The target is a polyketide synthase module or related protein from Hahella, possibly a single domain of it. The site is a largely helical surface where nonpolar side chains (Leu41, Val44, Leu45, Pro60, Ile61, Phe64) are bordered by charged ones, including Asp39, Arg49, Glu57 and Glu59. The binder is a nanobody, numbered sequentially along its chain, and it carries all the mutations. Structures and effects on binding are computed throughout, not measured.

Target sequence: MKLEKEYIVSFILDRASELTKTSREQLIGDTALASIGVDSLYAVLICGRLEDHFGIEIEPILMFEHRTANEVADALLKMAQPV

Starting binder: QVKLQESGGGLVQPGGSLRLSCASSVPISGIEVMGWYRQAPGKQRELVAGINSDGKTVYADSVKGRFTISRDDAKNTVFLQMNSLTTEDTAVYYCNALWDEDDPYFFYWGQGTQVTVSS

Computed backbone of the complex, before any changes:
């Protein structure tokens, strides 16, 4: 599957909105996920949803090393870059 | 070094139950999150359940209502009660723990325990 940044960011923000009950239109790629209520469990759950949706394995620590959906998406794209 | 050891796996018939244990070599009261993952042959790993220091839980949709994660801080152990098992639950089950220590987070993986659901 080809990964695109805008897709990954939208997916993360959709899941964060669902889990935290935050209005989706308030969220952008640079929103600090912790500030809207994404805690450690929600981060792990979102990571699992990313793995399932995109068909890739992601170490859960990636969700803790980055503060925003943009940062997570950039990290995922670096992992998926062809050599 | 933190060590996580899973136990309780085995062979069970469909509709049966198993209880998995994940014993930690250090107190789990300070661990940010502990969880169970599983991987079936030829499939990618998936999250099954997680529990945090406050006792809040999350579950994969595929196991919700059938599996229950719990913790016993006095025994440094996290449990996964698996009920109403089906052949689709056959996998190696891994426990995982997130330890928040200073700036870098630490994740530790167990070695895995085999669960086989077969008649």
């Amino acid at each position: 599957m080809k990964l695109e940044k805008e897709y990954i960011v939208s997916f993360i923000l959709d899941r964060a909105s669902e889990l935290t009950k935050t209005s989706r239109e308030q969220l952008i790629g640079d929103t600090a996920l912790a500030s809207i209520g994404v805690d450690s469990l929600y981060a792990v759950l979102i990571c699992g949803r990313l793995e399932d949706h995109f068909g890739i394995e992601i170490e859960p620590i990636l969700m803790f090393e980055h503060r925003t959906a943009n940062e997570v998406a950039d990290a995922l794209l670096k992992m998926a870059q062809p050599v | 070094q933190v060590k996580l050891q899973e136990s309780g796996g085995g062979l069970v018939q469909p509709g049966g139950s198993l209880r998995l244990s994940c014993a930690s070599s250090v107190p789990i009261s300070g661990i940010e999150v502990m969880g169970w993952y599983r991987q079936a042959p030829g499939k990618q790993r998936e999250l099954v359940a997680g529990i945090n220091s406050d006792g809040k839980t999350v579950y994969a949709d595929s196991v919700k209502g059938r599996f229950t994660i719990s913790r016993d801080d006095a025994k440094n152990t996290v449990f996964l009660q698996m009920n109403s098992l089906t052949t689709e639950d056959t996998a190696v089950y891994y426990c995982n723990a997130l330890w928040d220590e200073d700036d870098p987070y630490f994740f530790y993986w167990g070695q895995g325990t085999q669960v086989t659901v077969s008649s």

The first variant combines G50E, I51N, L98I and F107M. Gly50 and Ile51 in CDR2 graze target Leu41; in CDR3, Leu98 rests on target Phe64, and Phe107 on target Pro60, Ile61 and Phe64. Predicted affinity falls far below that of the starting design, and no reliable pose emerges. Putting a charge and a polar group beside a leucine may be costly, though the four changes cannot be separated.

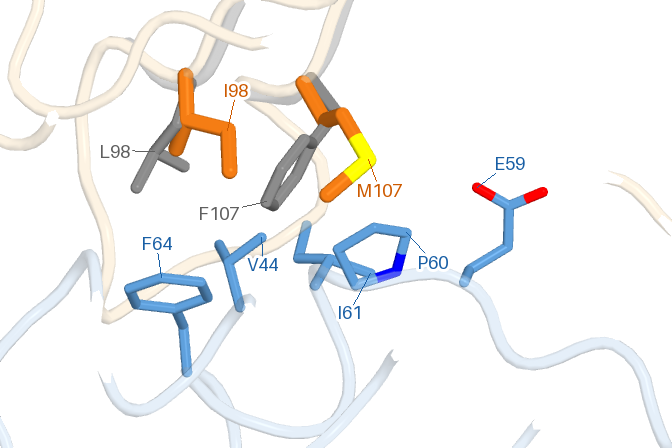
F107M and L98I laid onto the earlier pose near target Pro60, Ile61 and Phe64, with old side chains gray, new ones orange and target residues blue. Here and below, any dashes link polar atoms that lie close in one sampled model; the text follows the consensus of the predictions, so the two can differ.

Next come E32N, N52D and D100E. Glu32 in CDR1 touches target Ser40, Asn52 touches target Leu41, and Asp100 has no steady partner. These substitutions enhance predicted affinity, and all three are carried forward. Asn32 lets go of Ser40, while the longer Glu100 hydrogen-bonds to it, a plausible source of the gain. Binder Asp52 keeps the Leu41 contact, although it brings a like charge close to target Asp39.

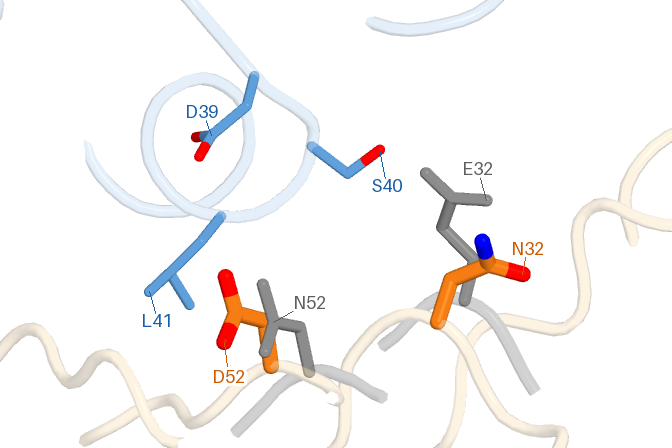
N52D and E32N near target Asp39, Ser40 and Leu41.

D52M, T57N, L98V and Y105D alter two binder residues beside target Leu41 (Asp52 and, marginally, Thr57), along with Leu98 on target Phe64 and Tyr105 on target Ile61 and Phe64. Modelled binding is severely impaired, with no dependable pose. Trading the Tyr105 ring for a carboxylate probably strips cover from the nonpolar patch.

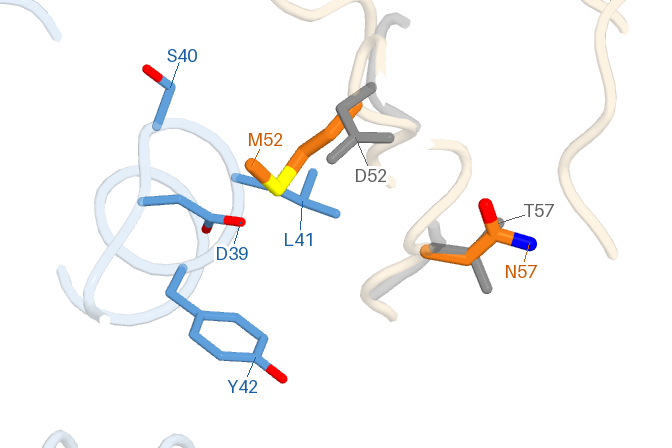
D52M and T57N laid onto the earlier pose near target Asp39 and Leu41.

G50A, I51W, D52E and Y105T change three neighboring binder residues at target Leu41, plus the tyrosine on target Ile61 and Phe64. In prediction, this binder greatly underperforms the best design so far and finds no settled position. Added bulk may crowd CDR2, and threonine offers much less packing surface than tyrosine.

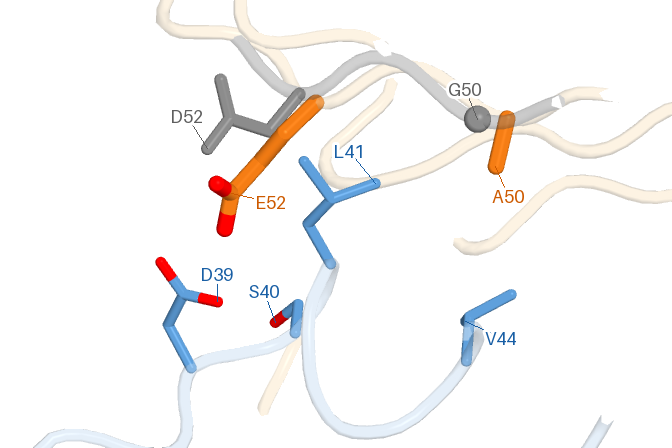
D52E and G50A near target Asp39, Leu41 and Val44.

In the variant with K56R, D103G, Y105F and F107L, the original Lys56 forms a salt bridge with target Asp39 and lies against target Leu41 and Tyr42. Asp103 has no steady contact, and both aromatics cover target Ile61 and Phe64, with Phe107 also on Pro60. With these mutations present, the binder's grip is expected to stay about the same, so none is kept. Arg56 retains the bridge but leaves Tyr42, Phe105 packs as tyrosine did, and Leu107 gives up Phe64. The tyrosine hydroxyl seems dispensable here.

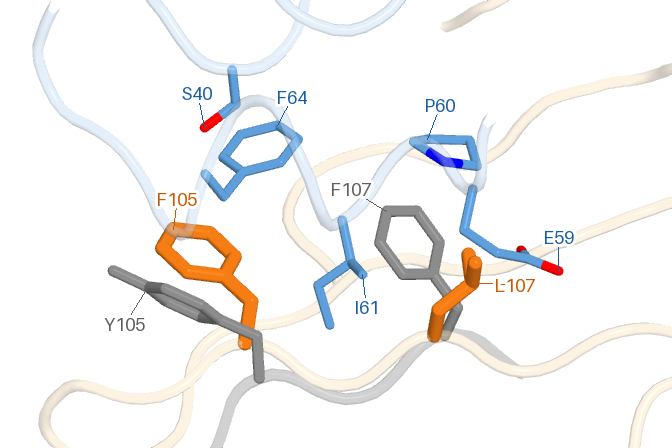
F107L and Y105F near target Pro60, Ile61 and Phe64.

K56R, L98I and F106Y involve the lysine paired with target Asp39, the leucine on target Phe64 and a phenylalanine with no regular partner. Applied together, they are predicted to be neutral and are set aside. Arg56 and Ile98 preserve the main contacts, and Tyr106 adds none. Binder Val33 and Tyr37 gain packing while Phe107 loses some, so the shifts may cancel.

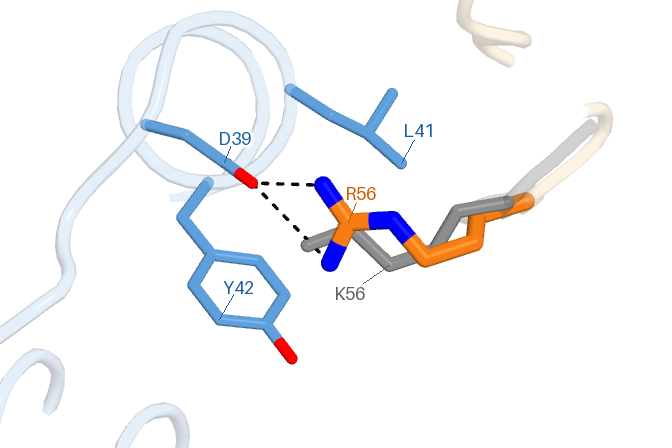
K56R near target Asp39, Leu41 and Tyr42.

Another variant joins G55S, at a position with no steady contact, to K56R, L98I and F107L, where the old side chains meet target Asp39, Phe64 and the Pro60–Ile61–Phe64 patch, respectively. Computed affinity rises, and this becomes the best design so far. Arg56 keeps the salt bridge, Ile98 spans target Pro60 and Phe64, and Leu107 lies on target Glu59 and Ile61. Framework Gln44 gains a hydrogen bond to the backbone of target Glu51. The last three mutations each appeared in neutral variants, so the benefit may come from pairing Ile98 with the smaller Leu107, or from Ser55, which makes no lasting contact but could shape CDR2.

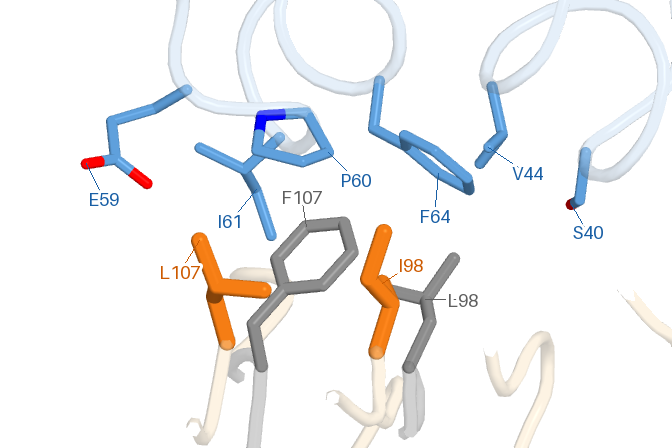
F107L and L98I near target Glu59, Pro60, Ile61 and Phe64.

R56Y, Y59F, Y105R and L107R replace the arginine paired with target Asp39, a tyrosine brushing target Leu45 and Arg49, and two CDR3 residues on target Ile61. The substitutions sharply reduce predicted affinity and leave no credible pose. Tyrosine cannot form the salt bridge, and two arginines probably suit the nonpolar patch poorly.

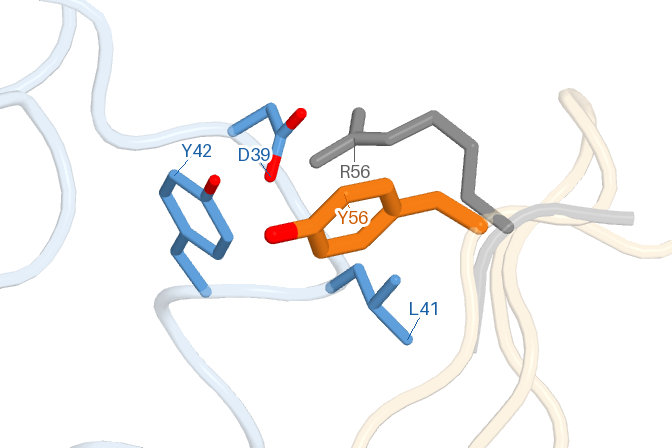
R56Y laid onto the earlier pose near target Asp39, Leu41 and Tyr42.

With R56K, T57V, Y59H and L107Y, the residues replaced are the partner of target Asp39, light contacts to target Leu41 and to Leu45 and Arg49, and the leucine on target Glu59 and Ile61. Binding is predicted to be impaired. Tyr107 adds a hydrogen bond to Glu59 and packs on target Pro60, but Lys56 misses Asp39, His59 has no steady contact, and binder Asp61 loses its salt bridge to Arg49. The lost charge pairs may outweigh the gains, although lysine did reach Asp39 in earlier designs.

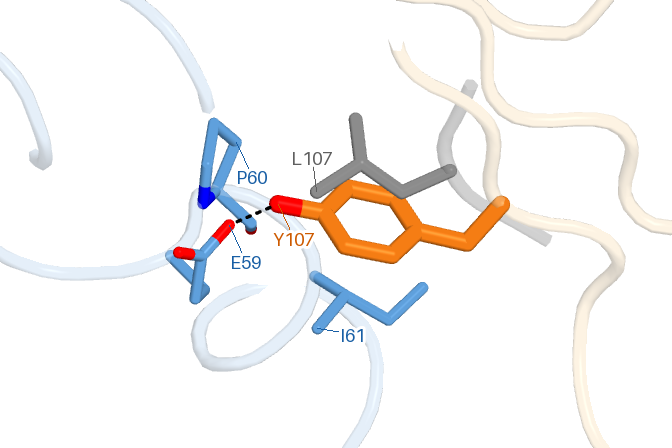
L107Y near target Glu59, Pro60 and Ile61.

V33Y, R56M, N96I and F106K follow. Val33 nestles against target Ser40, Leu41 and Val44, Arg56 pairs with target Asp39, and Asn96 and Phe106 just reach target Pro60 and Ile61. The modelled binder does far worse than the best design so far, with no trustworthy placement. Tyrosine may be too large for the valine's space, and methionine lacks the charge for Asp39.

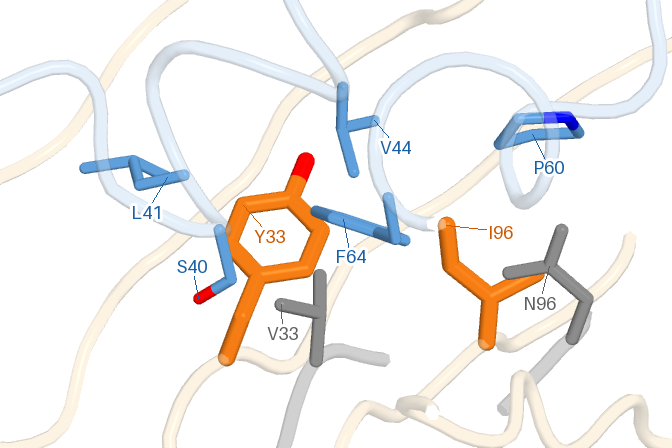
V33Y and N96I near target Ser40, Leu41, Val44 and Pro60.

R56L, T57S and L107R act on binder residues touching target Asp39 and Leu41, Leu41 faintly, and Glu59 and Ile61, respectively. With them, the binder's hold is expected to loosen greatly, and its position is unresolved. Arg107 could in principle pair with Glu59, but that apparently cannot offset removing the charge at 56 and the leucine on Ile61.

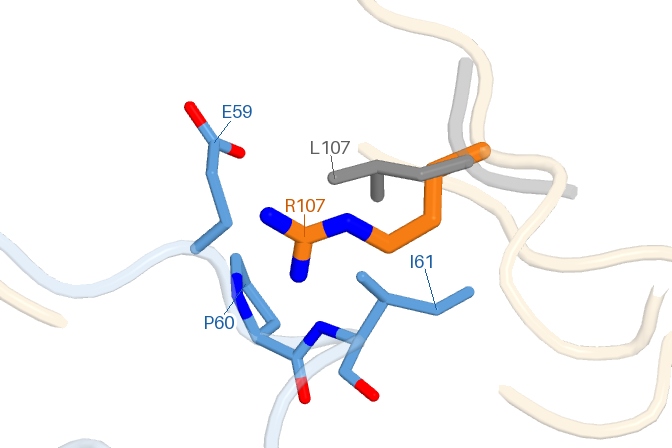
L107R laid onto the earlier pose near target Glu59, Pro60 and Ile61.

G50N, D52S and Y59R all fall in CDR2, where Gly50 and Asp52 adjoin target Leu41 and Tyr59 skims target Leu45 and Arg49. The set is predicted to be highly detrimental. Asn50 reaches target Val44, but Ser52 hardly meets Leu41 and Arg59 has no steady partner. In the framework, Leu47 loses target Leu45 and Arg45 loses its salt bridge to target Glu57, which suggests that a side chain at 50 may wedge the surfaces apart.

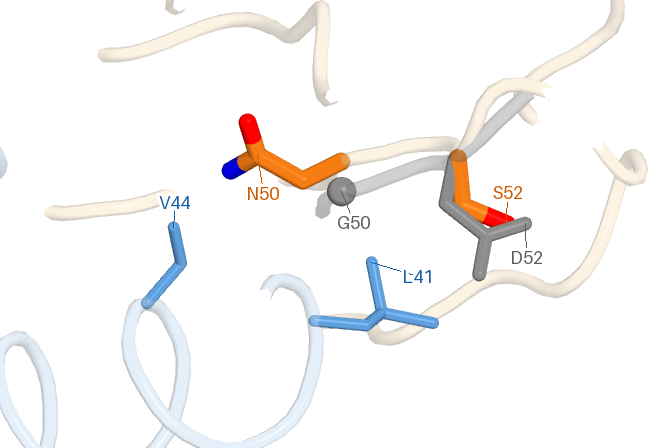
D52S and G50N near target Leu41 and Val44.

The variant G50D, V58I, Y105H and L107K changes the glycine by target Leu41, the valine on target Leu41 and Leu45, and both residues covering target Ile61. Predicted affinity drops steeply, and no convincing complex forms. Three of these changes put polar or charged groups against nonpolar surface, a likely cause.

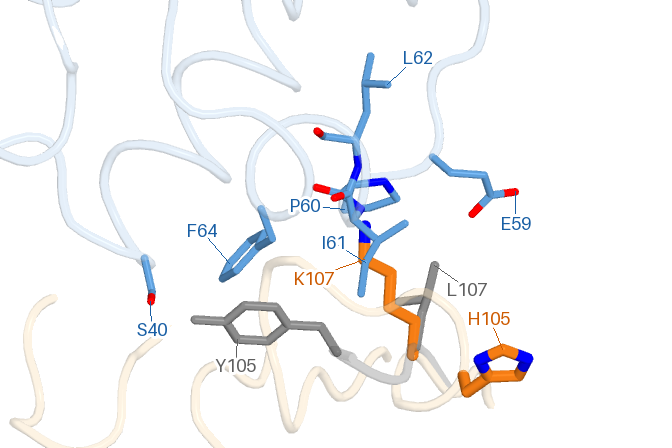
Y105H and L107K laid onto the earlier pose near target Glu59, Ile61 and Phe64.

R56K, V58G, Y105D and L107N touch the same two regions: Arg56 and Val58 lie on target Leu41, and Tyr105 and Leu107 on target Ile61. These substitutions greatly lower computed affinity, without a reliable pose. Lysine keeps the charge, but the other three remove hydrophobic packing, which probably weakens both regions at once.

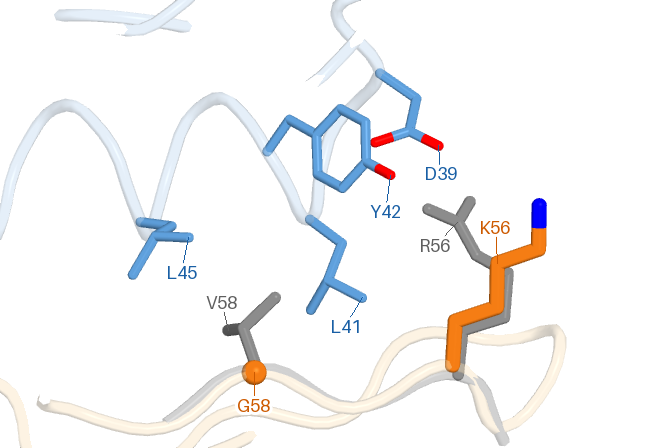
R56K and V58G laid onto the earlier pose near target Asp39, Leu41 and Leu45.

I51S, D52W, Y105F and F106L replace Ile51 and Asp52 beside target Leu41, Tyr105 on target Ile61 and Phe64, and Phe106 at the edge of Ile61. Modelled binding is badly impaired, and the binder docks differently. Trp52 lies on target Leu41 and Val44, while Phe105 moves to target Arg15, Glu18, Leu19, Leu45 and Arg49. Since Phe105 was tolerated earlier, the bulky tryptophan or the loss of Ile51 is a likelier cause.

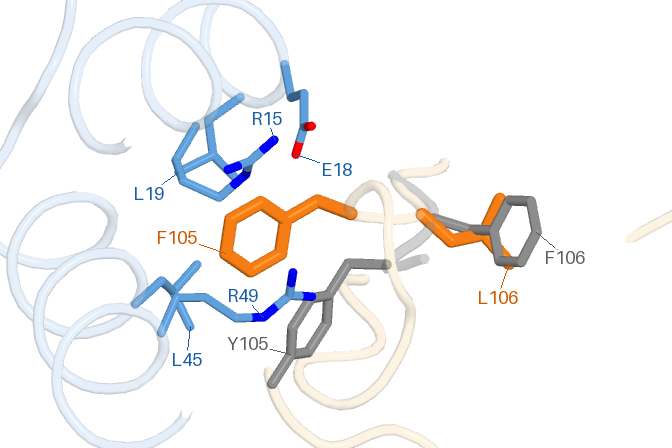
Y105F and F106L near target Arg15, Leu19, Leu45 and Arg49, with the old binder laid onto the new pose.

I28L, S53E, D103G and P104L are spread over all three CDRs, at positions with no steady target contact. This binder is predicted to outperform the best design so far, and all four are kept. The new side chains make no steady contact either, and binder Arg45 exchanges its salt bridge with target Glu57 for a backbone hydrogen bond. The contacts do not explain the gain, which might reflect loop shape.

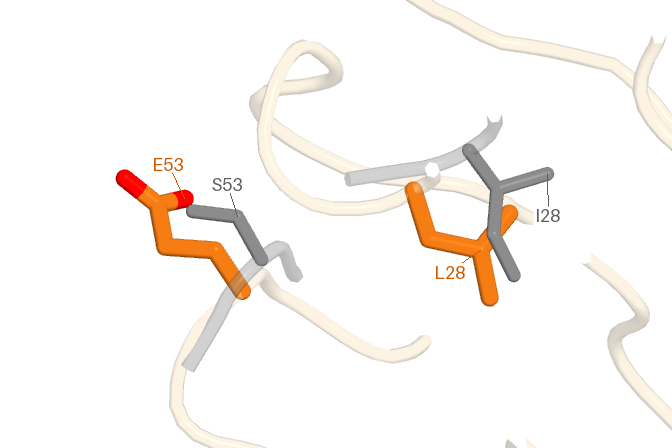
I28L and S53E, with no target residue close enough to be drawn.

D52Y, N96D and L107I replace the aspartate on target Leu41, the asparagine just touching target Pro60, and the leucine now on target Pro60 and Ile61. With these in place, the predicted hold slackens drastically and no firm pose remains. A ring at 52 may crowd Leu41, though the new charge at 96 or the altered branching at 107 could also contribute.

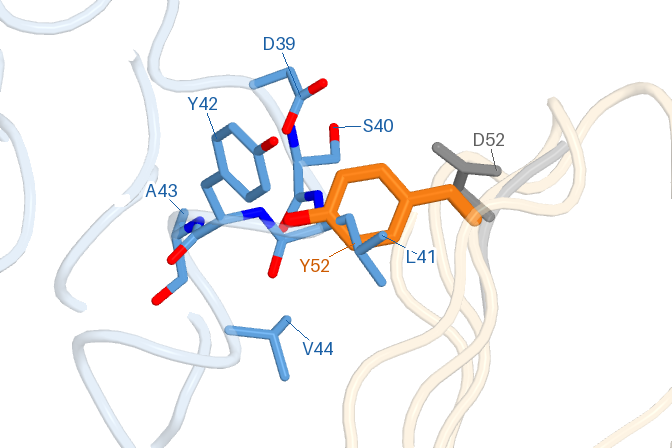
D52Y laid onto the earlier pose near target Asp39, Ser40 and Leu41.

The best design overall carries I28L, E32N, N52D, S53E, G55S, K56R, L98I, D100E, D103G, P104L and F107L. It is predicted to bind far better than the start, with moderate confidence in the modelled interface.

Final binder: QVKLQESGGGLVQPGGSLRLSCASSVPLSGINVMGWYRQAPGKQRELVAGIDEDSRTVYADSVKGRFTISRDDAKNTVFLQMNSLTTEDTAVYYCNAIWEEDGLYFLYWGQGTQVTVSS

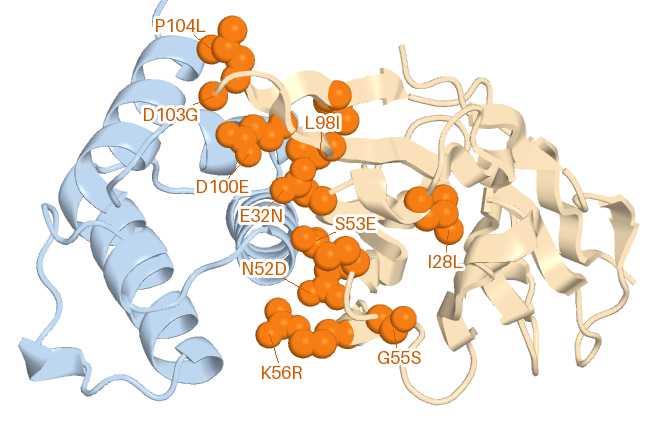
The final complex, with the target pale blue, the binder pale orange and the side chains that differ from the start as orange spheres.

The predictions favor nonpolar cover on two target patches. Binder Val33, Leu47 and Val58 cover target Leu41, Val44 and Leu45, while Ile98, an aromatic at 105, Leu107 and Trp109 cover target Pro60, Ile61 and Phe64. At the rim, they favor a positive side chain at binder 56 for target Asp39, with arginine in the best design. They also retain framework Gln44, hydrogen-bonded to the backbone of target Glu51 and Ile56, and binder Arg45 and Trp109, which engage target Glu59.

Mutations always came in groups, so the cautions are inferences. The predictions favor keeping glycine at binder 50, isoleucine at 51 and aspartate or asparagine at 52. They argue against bulk at 33 or 52, an uncharged residue at 56, and charged or small polar side chains at 105 and 107.